# Side-chain swaps in a nanobody against a Roseomonas mucosa protein

The target, an integrase DNA-binding domain-containing protein from Roseomonas mucosa, possibly a single domain of it: MKVRALLAKGEAKRTSDGGNLYLVVTGPETGNWALRYMREGKAREMGLGAAVLDGRGAGLTLAEARDEAARLVRILRDGGDPLAVWIGME

The starting nanobody: QVQLQESGGGLVQAGGSLRLSCAASGSVSGINRMDWDRQAPGKQRELVATILPLGSTKYADSVKGRFTISRDNAKNTVYLQMNSLKPEDTAVYYCNANVSLDDGGYENYWGQGTQVTVSS

Backbone model:
């Protein structure tokens, strides 16, 4: 995935990273990571946060987004629900 | 859906501290991430702090080491502890929640904003 080029182009679209992770571009230099998955016959989507290129600021780089997505997908593969993580994290 | 109510803003002298709260109500089971943003007059909205679904936190460079985002899941509330405040922190602070929808998408819900004013 060429995140810099997608953000610079600014075309509103969703681009797959080849798995459950998507980059959602909403305008010039404006993108967000999303996780898409199927559970119990329903499509679900989670917004994972803003996309950044250099690891500065409050957003996620591609590597950070891939790591978060992989951890959430593991919960799904283990029979859990990634959405329940927010409520159940204590 | 989800309603967000911010509180804790106000006027404080430089070097002071404030604690913002954002209480979520409604269909809170769909929340998977919460953020604090801010917008100063004449500036674009800036992402200040976020808690990711798995509990990791991220901060804008301008607030790192001074601000701490946290959550209390029993109260469906996130906090922003703001220490060592500077005049440039003056802004309206907004709470945002990312909520997964039953139809397979997600939406971001915003609070009304709370004014933080830091005097020199």
């Amino acid at each position: 995935m060429k995140v810099r080029a997608l953000l610079a182009k600014g075309e509103a679209k969703r681009t797959s990273d080849g798995g459950n992770l998507y980059l959602v571009v909403t305008g010039p230099e404006t993108g967000n990571w999303a996780l898409r998955y199927m559970r119990e016959g329903k499509a679900r989507e989670m917004g994972l946060g803003a996309a950044v290129l250099d690891g500065r600021g409050a957003g996620l780089t591609l590597a950070e987004a891939r790591d978060e997505a992989a951890r959430l997908v593991r919960i799904l593969r283990d029979g859990g629900d990634p959405l329940a993580v927010w409520i159940g994290m204590e | 859906q989800v309603q967000l109510q911010e509180s804790g803003g106000g006027l404080v002298q430089a070097g002071g501290s404030l604690r913002l709260s954002c209480a979520a109500s409604g269909s809170v089971s769909g929340i998977n991430r919460m953020d604090w943003d801010r917008q100063a007059p004449g500036k674009q909205r800036e992402l200040v702090a976020t808690i990711l679904p798995l509990g990791s936190t991220k901060y804008a460079d301008s607030v790192k080491g001074r601000f701490t985002i946290s959550r209390d899941n029993a109260k469906n509330t996130v906090y922003l502890q703001m220490n060592s405040l500077k005049p440039e922190d003056t802004a309206v602070y907004y709470c945002n929640a990312n909520v997964s929808l039953d139809d397979g998408g997600y939406e971001n819900y915003w609070g009304q904003g709370t004014q933080v004013t830091v005097s020199s």

The site spans the target's Lys42–Ala50 strand, the loop around Ala58, and helical surface from Glu64 to Ile87. Numbering is sequential along each chain, not by an antibody scheme. All structures and binding changes here come from computation, not experiment. Each round modifies the best nanobody so far, the reference, and is compared with it.

## Round 1: Pro53 to Ile

With isoleucine in place of Pro53 in CDR2, predicted affinity rises. Proline lies against the target's Met46 and Leu72; isoleucine keeps both and reaches Leu83, Val85 and Trp86. Fuller coverage of this hydrophobic patch probably outweighs the loss of a neighboring backbone hydrogen bond. Ile53 enters the reference.

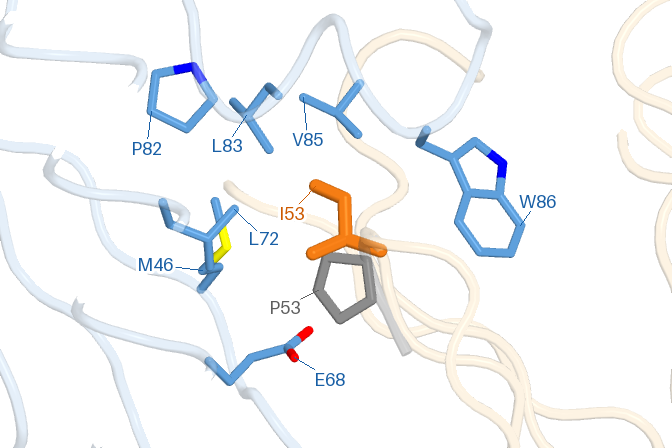
Isoleucine (orange, new) replaces Pro53 (gray, old) near target residues (blue) including Met46, Leu72 and Trp86. Throughout, dashed lines are the polar contacts of just the one model drawn; some don't hold up in repeat predictions, and the text doesn't count them.

## Round 2: Leu54 to Glu

Glutamate in place of Leu54, also in CDR2, sends computed binding sharply down. Leucine rests on the target's Glu68, Arg71, Leu72 and Val85, whereas glutamate keeps only Arg71. A carboxylate likely fits poorly between nonpolar side chains and another acid.

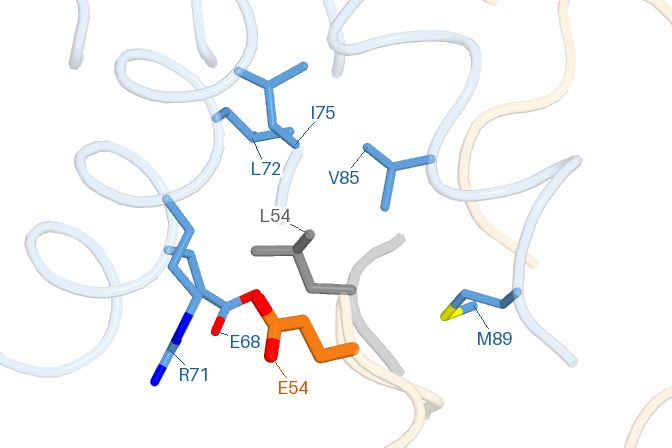
Glutamate replacing Leu54, with target Glu68, Arg71, Leu72 and Val85.

## Round 3: Ile51 to Lys

Lysine in place of Ile51 in CDR2 is computed to be unfavorable. Both touch the target's Trp86, and hydrogen bonds even appear elsewhere, so the contacts do not explain the result. Burying a charge beside the indole may be the cost.

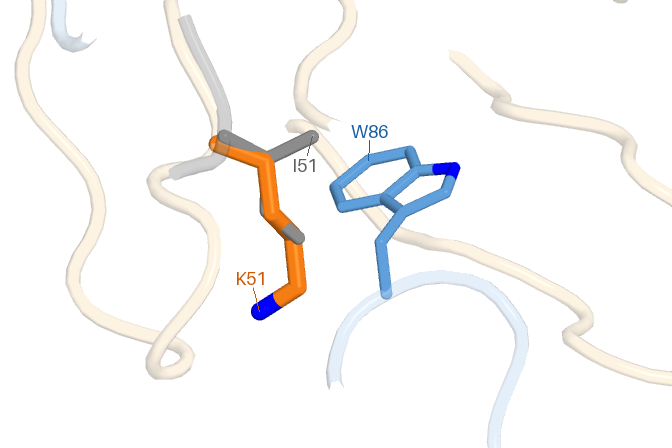
Lysine replacing Ile51, beside target Trp86.

## Round 4: Ile31 to Arg, Leu101 to Ile

Arginine in place of Ile31 in CDR1, with isoleucine in place of Leu101 in CDR3, is predicted to destabilize the complex severely. Arginine only grazes the target's Trp86, where Ile31 was seated, and the nanobody's Met34 loses that ring too. Position 101 gives up a faint contact with target Arg44. Uncovering Trp86 is a plausible cause, but neither swap is tested alone.

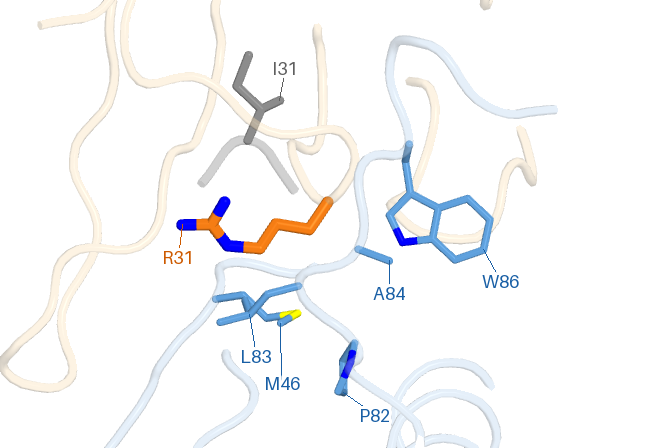
Arginine replacing Ile31 near target Leu83 and Trp86, with the old nanobody laid onto the new pose.

## Round 5: Ser29 to Tyr, Ile53 to Tyr

With tyrosine in place of both Ser29 in CDR1 and Ile53, the nanobody is less likely to bind, by the model. Tyr29 reaches the target's Arg44, Asp81 and Leu83. Tyr53 hydrogen-bonds to target backbone from Pro82 to Val85 but leaves Trp86, while the nanobody's Arg33 loses its bond to target Gly47. The new polar contacts apparently fail to compensate, though the swaps cannot be separated.

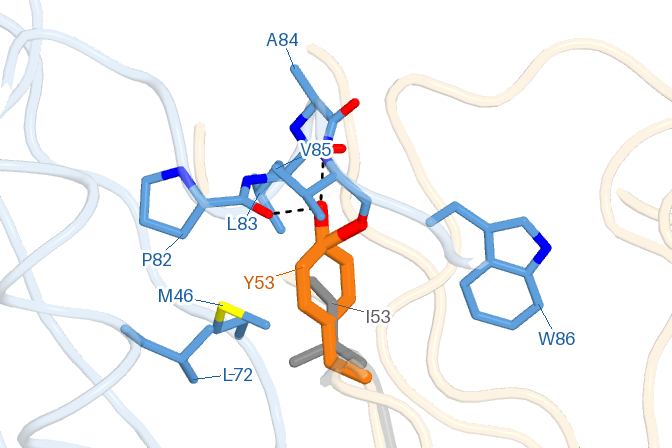
Tyrosine replacing Ile53, with target Met46, Leu72 and Pro82 through Trp86.

## Round 6: Thr50 to Asn

Predicted affinity falls steeply with asparagine in place of Thr50 in CDR2. A glancing contact with the target's Ala58 becomes a hydrogen bond to its backbone, while the nanobody's Tyr106 loses target Ala34. That hardly explains so large a drop; perhaps the β-branched threonine supports the nanobody's own strand.

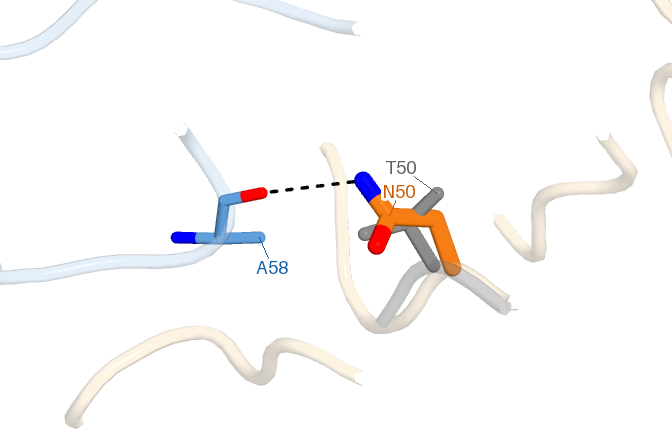
Asparagine replacing Thr50, beside target Ala58.

## Round 7: Asp102 to Asn

Asparagine in place of Asp102 in CDR3 leaves computed binding essentially unchanged. The salt bridge to the target's Arg44 disappears, so it seems to contribute little, as is common for ion pairs exposed to water. Asp102 stays.

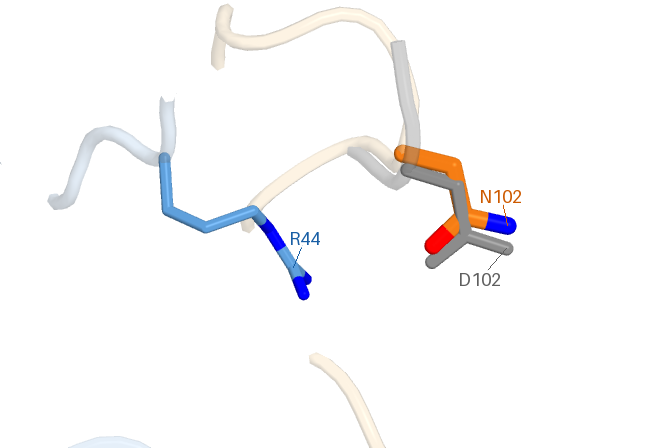
Asparagine replacing Asp102, beside target Arg44.

## Round 8: Tyr106 to Phe

Computed binding goes down with phenylalanine in place of Tyr106 in CDR3. The ring still lies along the target's Glu45, Met46 and Gly47 but no longer reaches Ala34. The hydroxyl, the only chemical difference, presumably completes the fit.

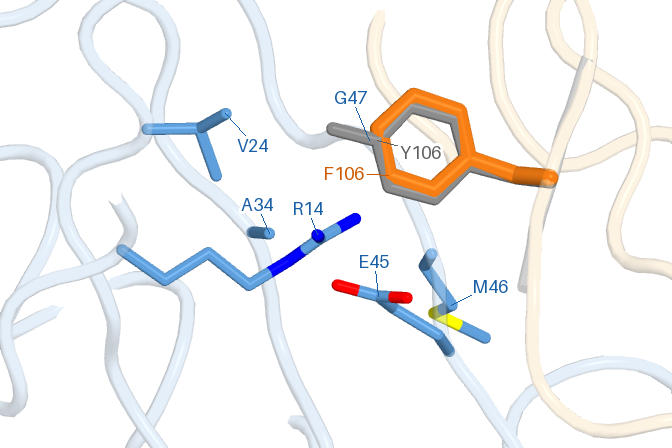
Phenylalanine replacing Tyr106, with target Ala34, Glu45, Met46 and Gly47.

## Round 9: Leu54 to Arg, Tyr106 to Phe

Pairing arginine in place of Leu54 with phenylalanine in place of Tyr106 is computed to be strongly unfavorable. Arginine forms a salt bridge with the target's Glu68, but abandons Leu72 and Val85 and approaches the like-charged Arg71. Phe106 here touches target Val24 and Ala34 but loses Met46. Since Phe106 alone costs less, the arginine probably adds to the penalty.

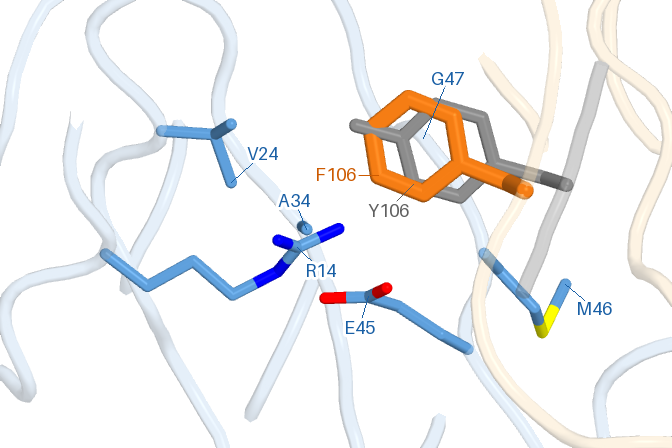
Phenylalanine replacing Tyr106 in the double variant, with target Val24, Ala34 and Glu45 through Gly47.

## Round 10: Ser100 to Gly, Tyr106 to Arg

Glycine in place of Ser100 and arginine in place of Tyr106 make the nanobody far less likely to bind, by the model. No reliable pose emerges, so the new contacts are unknown. In the reference, Ser100 bonds to the target's Glu45 backbone and touches Leu83, while Tyr106 covers the strand. Removing both may unmoor CDR3.

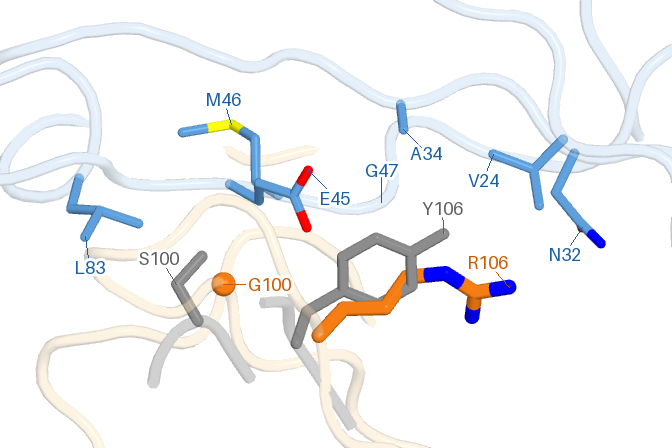
Glycine and arginine replacing Ser100 and Tyr106, laid onto the earlier pose near target Glu45, Gly47 and Leu83.

## Round 11: Leu52 to Trp, Lys58 to Thr

Tryptophan in place of Leu52 and threonine in place of Lys58, both in CDR2, are predicted to destabilize the complex greatly. The nanobody shifts, with Trp52 lying on the target's Asn32 and Gly47–Gly49 instead of Leu60 and Glu68. Threonine forfeits the salt bridge to target Glu64. Added bulk, lost charge or both could be responsible.

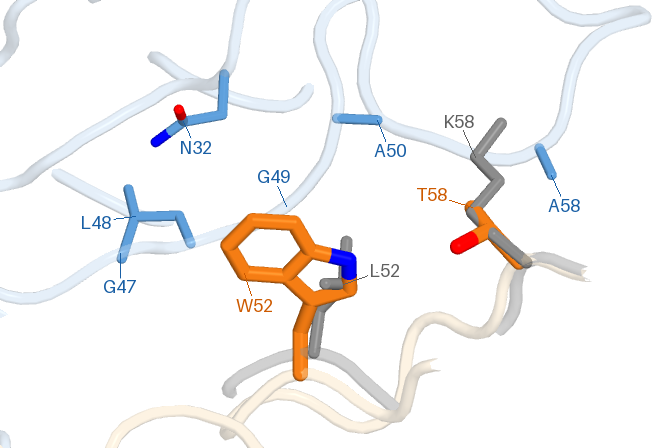
Tryptophan and threonine replacing Leu52 and Lys58 near target Gly47–Ala50 and Ala58, with the old nanobody laid onto the new pose.

## Round 12: Arg33 to Tyr, Gly105 to His

Tyrosine in place of Arg33 in CDR1, together with histidine in place of Gly105 in CDR3, is computed to be favorable. Tyrosine trades arginine's hydrogen bond to target Gly47 for packing along Gly47–Gly49, where exposed backbone should suit a flat ring. Histidine, like glycine, only brushes target Glu45, but the nanobody's Gly104 now pairs with that residue's backbone, and the Asp102 salt bridge goes. Either swap could carry the gain, and both join the reference.

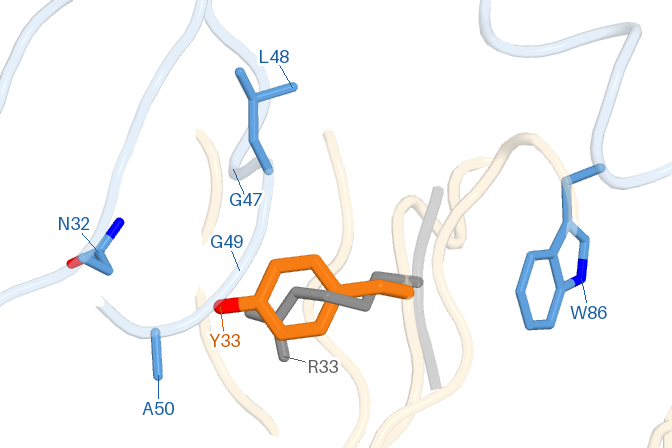
Tyrosine replacing Arg33, with target Gly47, Leu48 and Gly49.

## Round 13: Tyr59 to Lys

Predicted affinity holds about level with lysine in place of Tyr59 in CDR2. Both merely skim the target loop around Gly57 and Ala58, so this side chain probably matters little. Tyr59 remains.

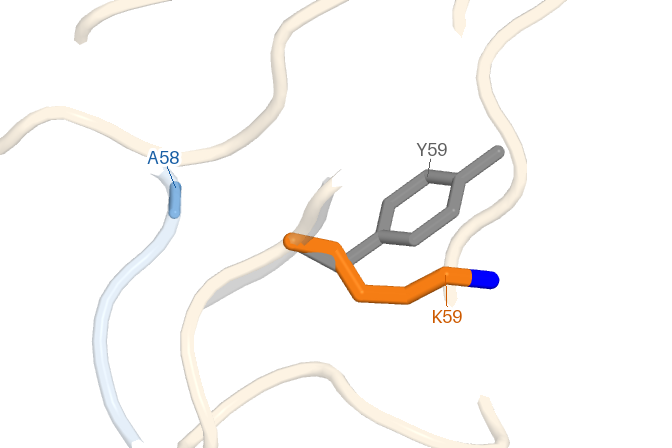
Lysine replacing Tyr59, beside target Ala58.

## Round 14: Leu52 to Asn, Leu54 to Glu

Computed binding drops a long way with asparagine in place of Leu52 and glutamate in place of Leu54. The pose is too uncertain to read. The swaps remove leucines that cover the target's Leu60, Leu72 and Val85, but Glu54 was already very costly alone, so asparagine's share is unknown.

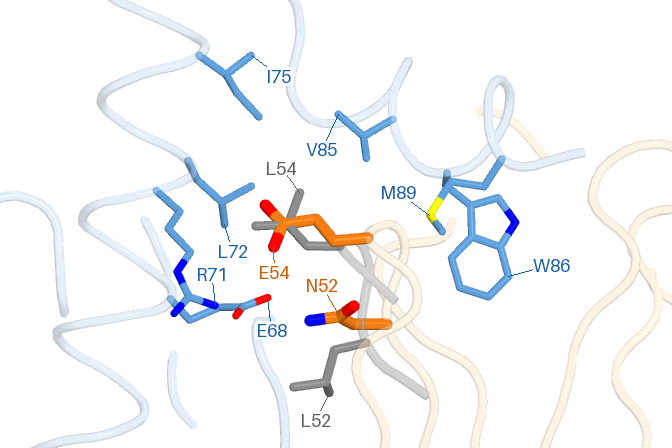
Asparagine and glutamate replacing Leu52 and Leu54, laid onto the earlier pose near target Glu68, Leu72 and Val85.

## Round 15: Leu54 to Phe

Phenylalanine in place of Leu54 is predicted to stabilize the complex. The ring keeps the target's Arg71, Leu72 and Val85, leaves Glu68 and gains Ile75, while the nanobody's Ile53 withdraws from target Met46 and Leu72. A larger nonpolar group seems to fill this helical surface better, consistent with the losses seen with charged residues here. Phe54 is carried forward.

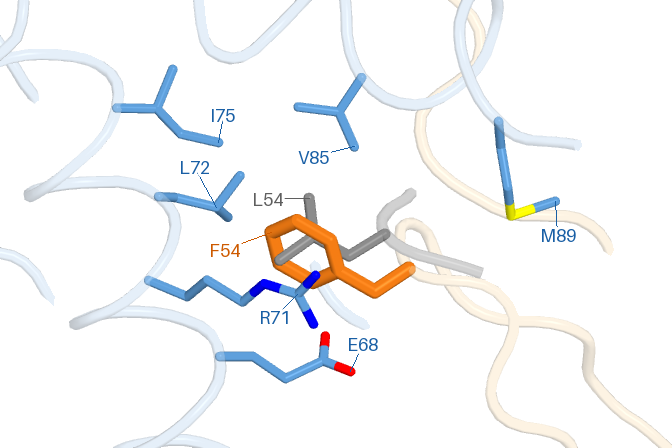
Phenylalanine replacing Leu54, with target Arg71, Leu72, Ile75 and Val85.

## Round 16: Ile53 to Val, Phe54 to Leu

With valine in place of Ile53 and leucine in place of Phe54, predicted affinity falls. Valine keeps the target's Trp86 and exchanges Val85 for Met46 and Leu72. Leucine touches the same residues as phenylalanine, but the nanobody's Tyr59 and Asp61 lose hydrogen bonds to the target loop. Undoing the previous gain may be explanation enough, leaving valine's effect unresolved.

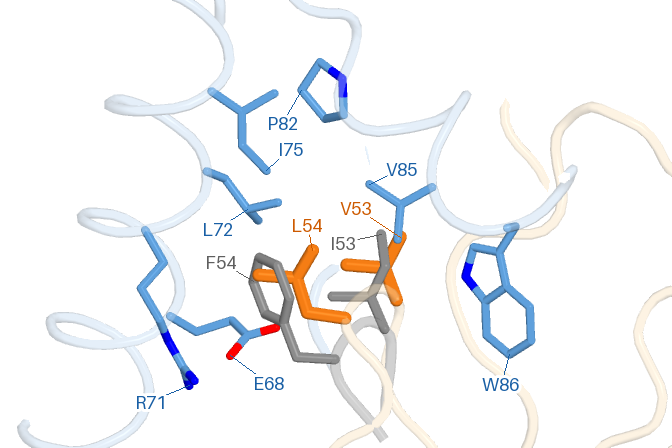
Valine and leucine replacing Ile53 and Phe54, with target Leu72, Ile75, Val85 and Trp86.

## The final design

The best design comes from round 15 and carries Tyr33, Ile53, Phe54 and His105. By the model, it is far more likely to bind than the starting nanobody, and its interface is confidently predicted.

Its sequence: QVQLQESGGGLVQAGGSLRLSCAASGSVSGINYMDWDRQAPGKQRELVATILIFGSTKYADSVKGRFTISRDNAKNTVYLQMNSLKPEDTAVYYCNANVSLDDGHYENYWGQGTQVTVSS

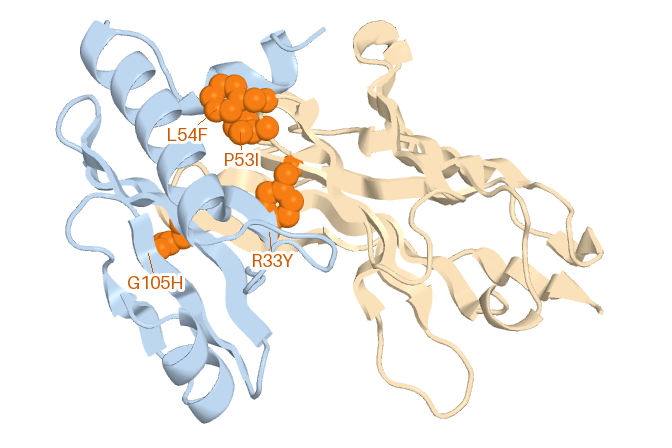
The final complex, with the target pale blue, the nanobody pale orange and the changed side chains as orange spheres.

## What this target wants

The predictions favor nonpolar cover for the target's helices. The nanobody's Ile31, Met34, Ile51 and Ile53 gather around target Trp86, Phe54 meets target Leu72, Ile75 and Val85, and Leu52 rests on target Leu60.

Along the target's strand, they favor tyrosine at nanobody position 106, where the hydroxyl finally bonds to target Asn32, and Tyr33 paired with His105. The nanobody's Asn98, Ser100 and Gly104 supply hydrogen bonds to target backbone. Thr50 is worth keeping, as probably is Lys58 opposite target Glu64, while positions 59 and 102 tolerate the swaps tried.

They disfavor charge at nanobody positions 51 and 54 and, on evidence from paired swaps only, arginine at 31 or 106 and large aromatics at 52 or 53. Above all, avoid trading hydrophobic packing for a hydrogen bond or salt bridge on these helices.